# Designing a minibinder for a Chlamydomonas flagellar associated protein

How does a helical binder cover a surface that mixes oily side chains with polar groups and charges? This site on a Chlamydomonas flagellar associated protein poses that problem: burying nonpolar surface pays, but any polar group buried with it needs a partner. All structures and outcomes here are computed, and none has been measured.

The target sequence is: MDQLTAELGAVKTQMAAMMSMLVEIKAAQDNAAHRNWNSMSRMFDHQLEPLKAEAGEQVGTYPPAGLFPASLSQLANMGHAELDALEQFYSRAFAGDSLARRYSKLMAFIGA

The 85-residue starting binder is: DVYEELARDIFRLEEEVRRLGRFRARNGGSSARARRRRRRLRRRLDSAYDRLRRRLRRSPSISREERKELKVAFIFVLRDFNALQ

Predicted starting complex, target first:
């Protein structure tokens, strides 16, 4: 009985890990289409498609309204505080010793 | 080389944004003339960005890091332009 309970617990843990991995894979798949769209933007006012978080507590979800820059023009108005908020949502760094380096990392992430 | 050509083009656009800023400071940003110049410059920026993206796709000699640098440089031109009223 104790060995069977331990084996069932191990299976349950494995299933949870697999489910978490599937959420991450689905998020990455959905993001690929949005990154492709963003890479085609050649006008500053064209709408950028948001990305799902690929890791962390918010994985699989889109950022709340107003957090993700809706266009390159809006991205250009972002400061460090806005970048910090995106880091928190996405559980990833857009680090740098300058705004330019941080923009470079954000633009690479979103496909722009 | 293509990188230096594109960087110089972006620098010229930054100079135009700064020139518009000085013109607005002297003549009032809400004047009809200032508004026309701003609209014209915005169209130039849009066209120039479109050309930049096309040149980047068609220029294999430009490294991945150089592409990032040029795109970000243009974003800063736009940032300065957006700061004008």
């Amino acid at each position: 009985m104790d060995q069977l309970t331990a084996e069932l617990g191990a299976v349950k843990t494995q299933m949870a890990a697999m489910m978490s991995m599937l959420v991450e894979i689905k998020a990455a798949q959905d993001n690929a289409a949005h990154r492709n769209w963003n890479s085609m933007s050649r006008m500053f006012d064209h709408q950028l498609e948001p990305l799902k978080a690929e890791a962390g507590e918010q994985v699989g979800t889109y950022p709340p309204a107003g957090l993700f820059p809706a266009s390159l023009s809006q991205l250009a108005n972002m400061g460090h505080a806005e970048l910090d908020a995106l880091e928190q949502f996405y559980s990833r760094a857009f680090a740098g010793d300058s705004l330019a380096r941080r923009y470079s990392k954000l633009m690479a992430f979103i496909g722009a | 080389d293509v990188y230096e050509e594109l960087a110089r083009d972006i620098f010229r656009l930054e100079e135009e944004v700064r020139r518009l800023g000085r013109f607005r400071a002297r003549n009032g940003g809400s004047s009809a003339r200032a508004r026309r110049r701003r609209r014209r410059l915005r169209r130039r920026l849009d066209s120039a960005y479109d050309r930049l993206r096309r040149r980047l796709r068609r220029s294999p000699s430009i490294s991945r890091e150089e592409r990032k640098e040029l795109k970000v440089a243009f974003i800063f031109v736009l940032r300065d332009f957006n700061a004008l009223q």

The binder's second helix runs past target residues S39 to D45, while its third covers target L72 to M78 and L99 to A112. Each variant is made from, and compared with, the best design so far, called the template.

## I to K at position 75

Does I to K at position 75 undermine the template's predicted binding? Yes, severely, so the template stays. Binder I75 nestles among target L72, A76, Y103 and M107, whereas the lysine variant has no reliable docked structure. Burying a charge in this mostly nonpolar pocket is probably too costly.

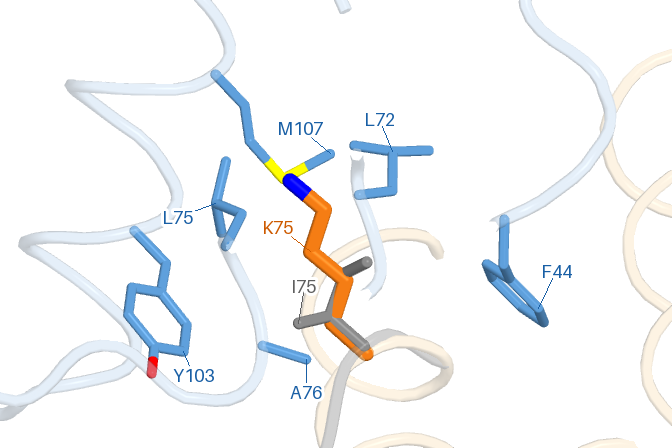
I to K at position 75, laid onto the template's pose, with the old side chain gray, the new one orange, and target residues including L72, Y103 and M107 blue. Only one of the repeated predictions is pictured each time, with dashes for its possible hydrogen bonds; some don't hold up in repeat predictions, and the text doesn't count them.

## K to F at position 71 and F to M at position 76

Where do K to F at position 71 and F to M at position 76 leave predicted binding? Far behind the template, and both are dropped. Binder K71 hydrogen-bonds to the backbone of target A112, and binder F76 rests on target L99, A100 and Y103. Phenylalanine's side chain cannot make that bond, but the variant docks too uncertainly to blame either replacement alone.

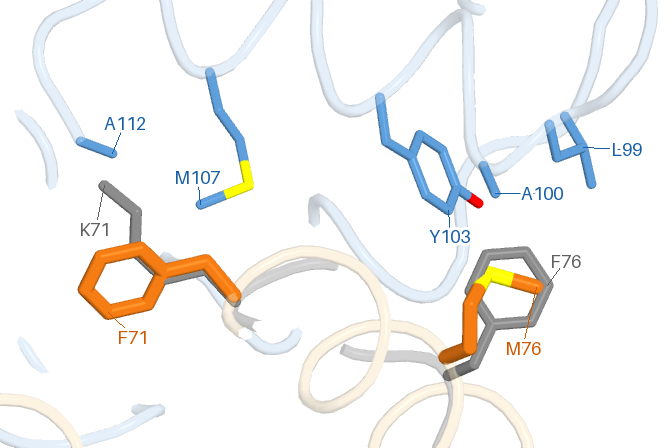
K to F at position 71 and F to M at position 76, near target L99, Y103 and A112.

## R to N at position 42 and R to L at position 79

Is predicted binding impaired by R to N at position 42 with R to L at position 79? Yes, badly, and neither is kept. Binder R42 forms a salt bridge with target D45, while binder R79 hydrogen-bonds to target Y103 and the backbone of A76 and M78. No dependable complex emerges, perhaps because both polar anchors go at once.

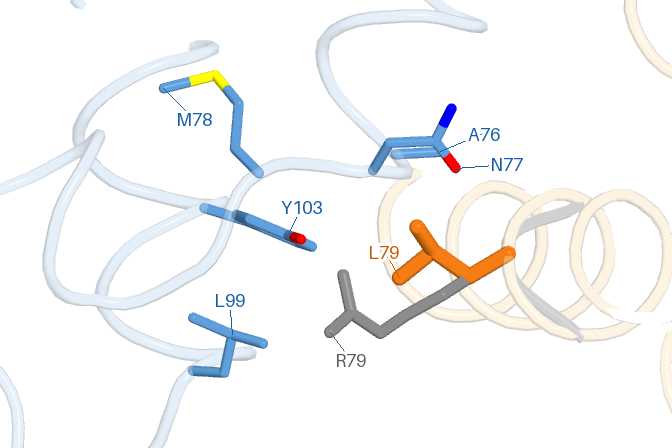
R to L at position 79, laid onto the template's pose beside target A76, M78 and Y103.

## D to E at position 46 and I to M at position 75

What is the likely effect of D to E at position 46 with I to M at position 75? A predicted gain, making this variant the template. Binder D46 touches target M43, and the longer glutamate also reaches F44. Binder M75 retains target L72, A76 and M107, exchanging Y103 for L75. A flexible nonpolar chain may fit this pocket better, though the two replacements share the credit.

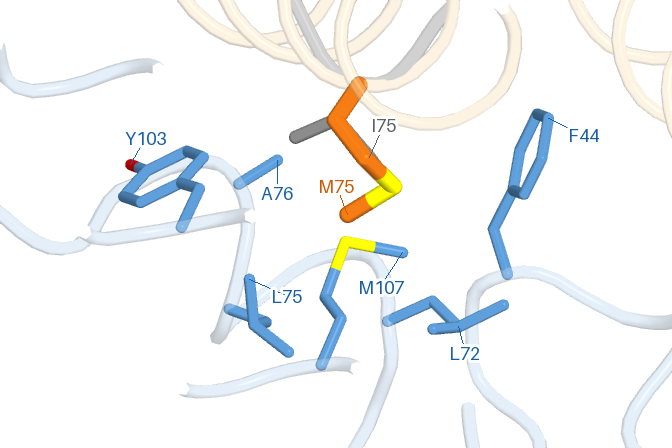
I to M at position 75, among target L72, L75, A76 and M107.

## R to K at position 57

Does R to K at position 57 make the modelled binder stickier? No, it is about equally sticky, and the template stands. Binder R57 lies near target R42, a like charge, while lysine makes no lasting contact. Any repulsion relieved appears minor.

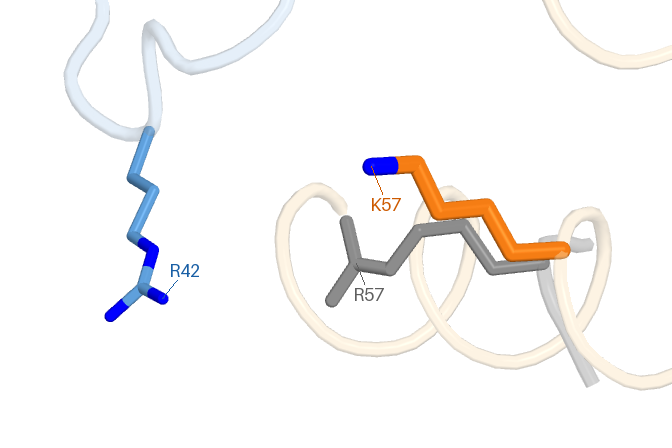
R to K at position 57, with target R42.

## E to R at position 46 and V to F at position 72

Do E to R at position 46 and V to F at position 72 undermine predicted binding? Yes, greatly, and both are discarded. Binder E46 lies against target M43 and F44, and binder V72 against target A100, Y103 and S104. The variant finds no trustworthy placement. A ring may crowd the target helix, though the charge reversal could also contribute.

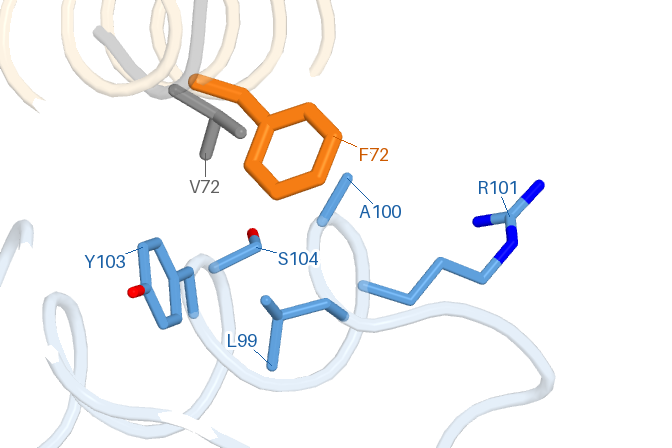
V to F at position 72, laid onto the template's pose near target A100, Y103 and S104.

## V to G at position 72

Where does V to G at position 72 stand in predicted binding? Ahead of the template, which it replaces. Valine presses on target A100, Y103 and S104, while glycine only grazes them. Meanwhile binder K68 gains contact with target A108, and binder K71 with target M107, although some contacts elsewhere fade. Glycine usually destabilizes helices, but here removing bulk may let the two helices settle together.

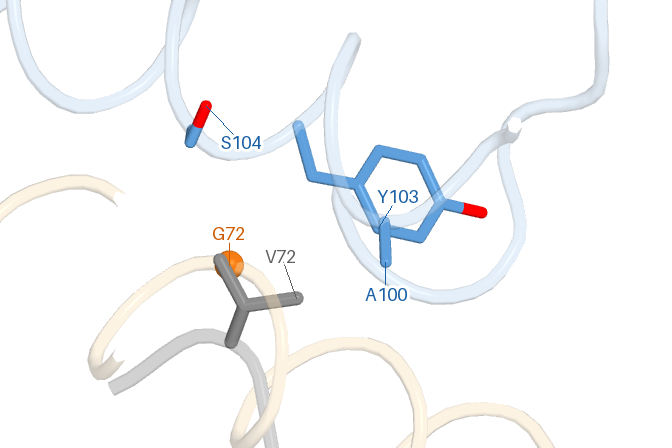
V to G at position 72, facing target A100, Y103 and S104.

## R to K at position 57 on the G72 template

Is predicted binding impaired by R to K at position 57 in this setting? No, it is preserved, and the template is unchanged. Neither residue holds a steady contact with the target. Binder E46 gains a hydrogen bond to the backbone of target F44, without evident benefit.

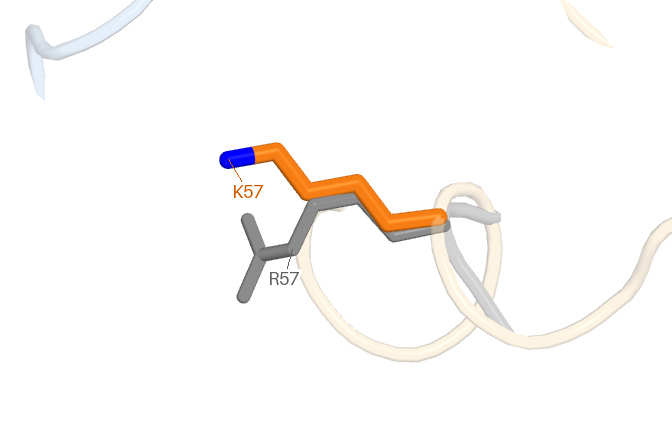
R to K at position 57, with no target residue close enough to draw.

## K to R at position 68 and L to F at position 78

What is the likely effect of K to R at position 68 with L to F at position 78? A predicted loss, so neither is adopted. Arginine keeps lysine's contact with target A108. Binder L78 touches target F44 and A76, but phenylalanine retains only F44, which binder L45 now leaves. The rigid ring may fit poorly, though its effect is not isolated.

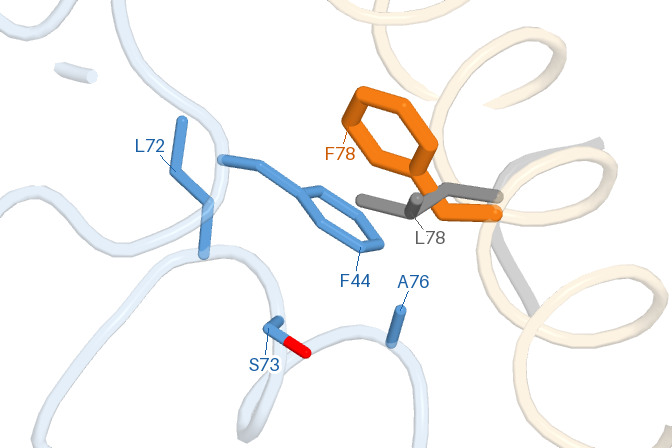
L to F at position 78, near target F44 and A76.

## D to A at position 50 and L to I at position 78

Do D to A at position 50 and L to I at position 78 make the modelled binder stickier? No, much less sticky, and the template stays. Alanine gives up aspartate's faint contact with target R42, while isoleucine, like leucine, touches target F44 and A76. These small changes do not explain so large a drop.

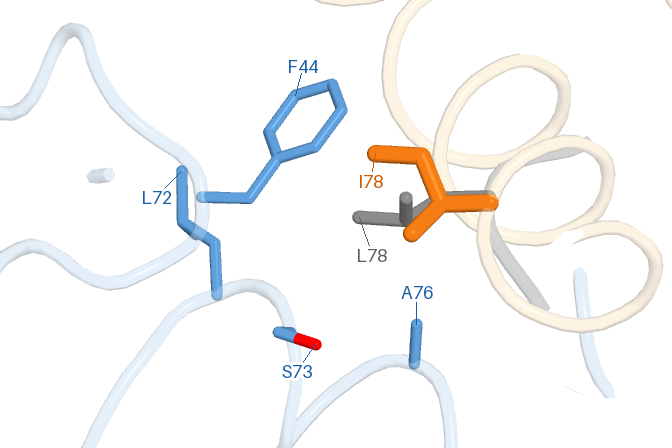
L to I at position 78, beside target F44 and A76.

## R to H at position 53

Does R to H at position 53 undermine predicted binding? No, it keeps pace without displacing the template. Binder R53 hydrogen-bonds to the backbone of target S39 but sits near the positive target R42. Histidine instead leans on and hydrogen-bonds to R42, apparently an even trade.

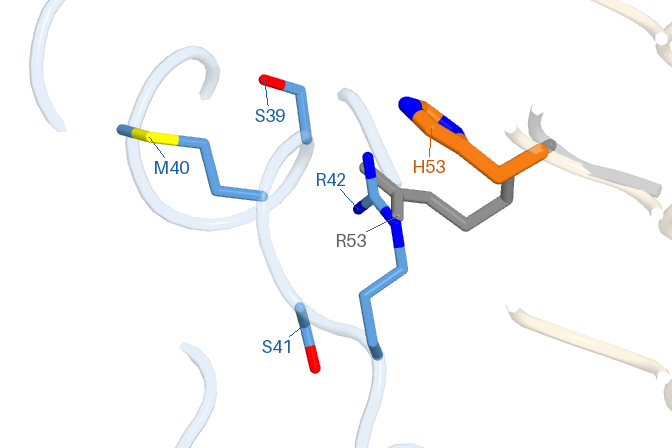
R to H at position 53, near target S39 and R42.

## E to S at position 69

Where does E to S at position 69 stand in predicted binding? Level with the template, which is retained. Glutamate skims target R101 and S104, and serine skims only S104, suggesting that this edge position contributes little.

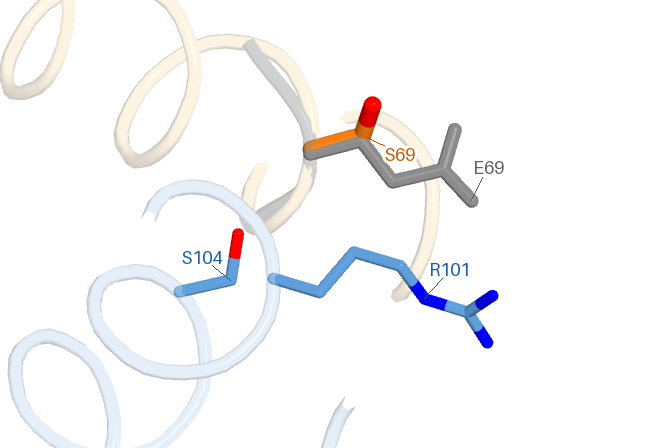
E to S at position 69, with target R101 and S104.

## E to Y at position 46 and F to Q at position 76

Is predicted binding impaired by E to Y at position 46 with F to Q at position 76? No, it is preserved, though neither is carried forward. Tyrosine keeps glutamate's contacts with target M43 and F44 and adds a hydrogen bond to D45. Glutamine only brushes target L99 and A100, where phenylalanine sits snugly. A gain may offset a loss, or both positions may be tolerant.

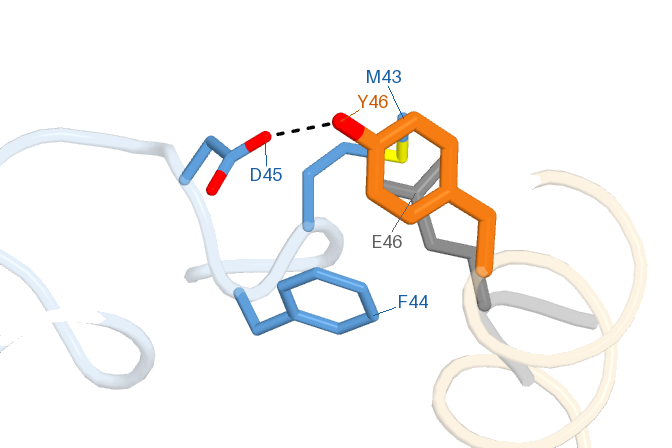
E to Y at position 46, beside target M43, F44 and D45.

## E to L at position 46 and K to G at position 68

What is the likely effect of E to L at position 46 with K to G at position 68? No real predicted change, so the template remains. Leucine covers target M43 and F44 as glutamate does, suggesting that the charge is dispensable. Glycine loses lysine's contact with target A108, but its backbone hydrogen-bonds to target S104.

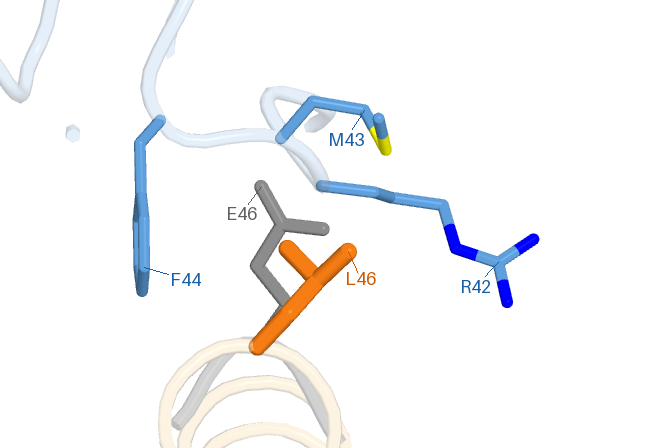
E to L at position 46, near target M43 and F44.

## L to M at position 78 and R to H at position 79

Do L to M at position 78 and R to H at position 79 make the modelled binder stickier? Yes, and this variant becomes the template. Binder M78 keeps leucine's contact with target F44 and trades A76 for M43. Binder H79 still lies against target A76, L99 and Y103, but loses arginine's hydrogen bonds to Y103 and the nearby backbone. Those bonds thus seem dispensable here, though the gain cannot be assigned to either replacement.

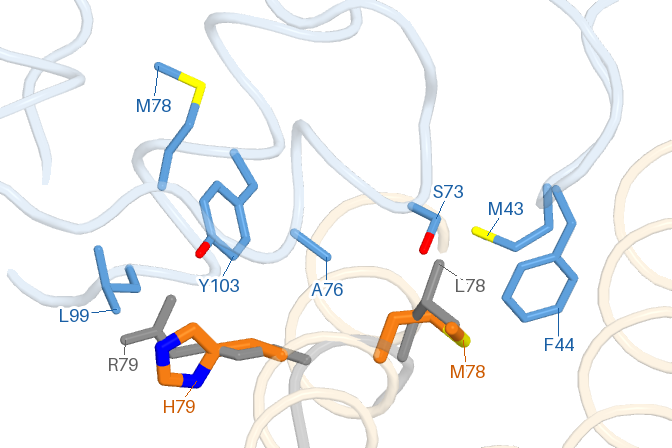
L to M at position 78 and R to H at position 79, near target M43, F44, A76, L99 and Y103.

## E to Q at position 69 and N to F at position 82

Do E to Q at position 69 and N to F at position 82 undermine predicted binding? Yes, sharply, and both are dropped. Glutamine, like glutamate, merely grazes target S104. Binder N82 hydrogen-bonds to target N77 and the backbone of S73, whereas phenylalanine covers S73, A76 and N77 without those bonds. Leaving these polar groups unpaired is the likelier cause, though the replacements are tested only together.

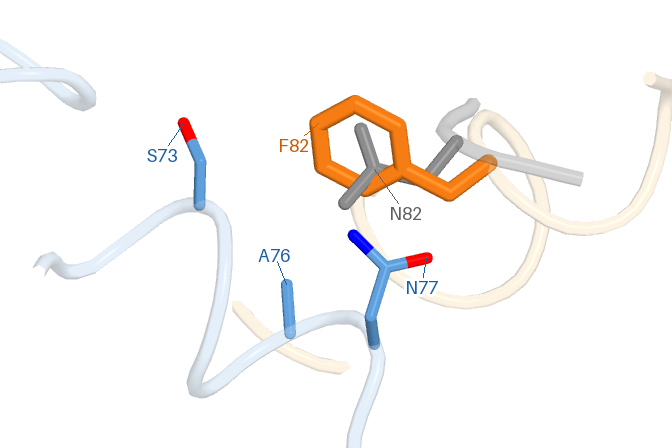
N to F at position 82, against target S73, A76 and N77.

## A to R at position 73

Where does A to R at position 73 stand in predicted binding? Level with the template, so alanine stays. Both residues scarcely reach target A100, and the longer chain probably points into solvent.

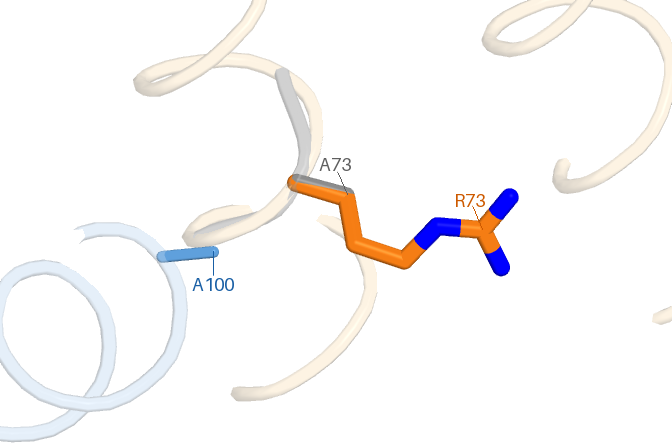
A to R at position 73, with target A100.

## K to R at position 68 and F to L at position 76

Is predicted binding impaired by K to R at position 68 with F to L at position 76? No, it is preserved, and the template stands. Binder R68 keeps the contact with target A108 and the backbone hydrogen bond to target S104. Leucine retains phenylalanine's contact with target A100 but loses L99, apparently at little cost.

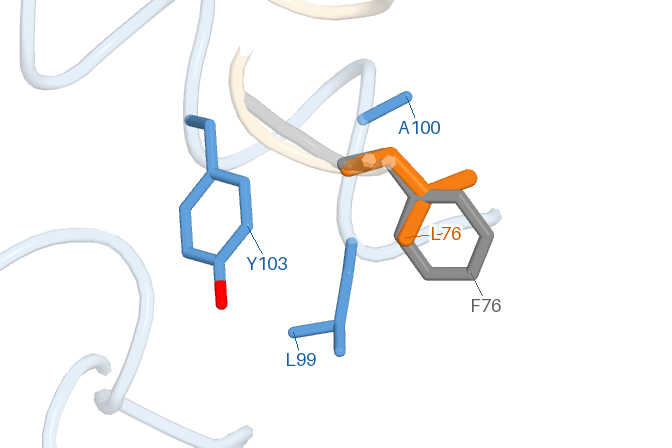
F to L at position 76, near target L99, A100 and Y103.

## What this target wants from a binder

The best design carries E46, G72, M75, M78 and H79, and is predicted to bind far better than the start, with a confidently modelled interface.

Its sequence is: DVYEELARDIFRLEEEVRRLGRFRARNGGSSARARRRRRRLRRRLESAYDRLRRRLRRSPSISREERKELKGAFMFVMHDFNALQ

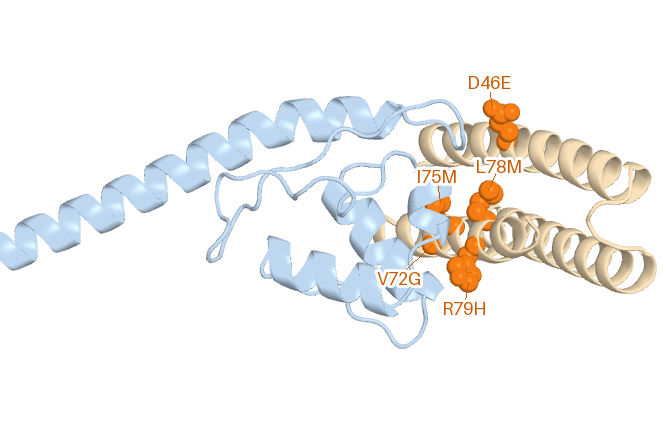
The final complex, with the target pale blue, the binder pale orange, and side chains that differ from the start as orange spheres.

The predictions favor a nonpolar core on the binder's third helix: methionine at 75 in the pocket around target L72, L75 and M107, methionine at 78 against target M43 and F44, and histidine at 79 against target A76, L99 and Y103. Each of these arrives in a paired change. The only gain isolated to one replacement is glycine at 72, where the target helix seems to leave little room.

Around that core, the models favor keeping binder N82 bonded to target S73 and N77, K71 reaching the target's A112 backbone, and D50 paired with target R42, although the evidence again comes from paired changes. Binder Y49 and F74 add cover over target M43. Position 46 accepts glutamate, leucine or tyrosine, and positions 53, 57, 68, 69, 73 and 76 tolerate some variation.

The predictions argue most directly against lysine at 75. Less certainly, they disfavor phenylalanine at 71, 72, 78 or 82, isoleucine at 78, and removing the arginines at 42 and 79 together.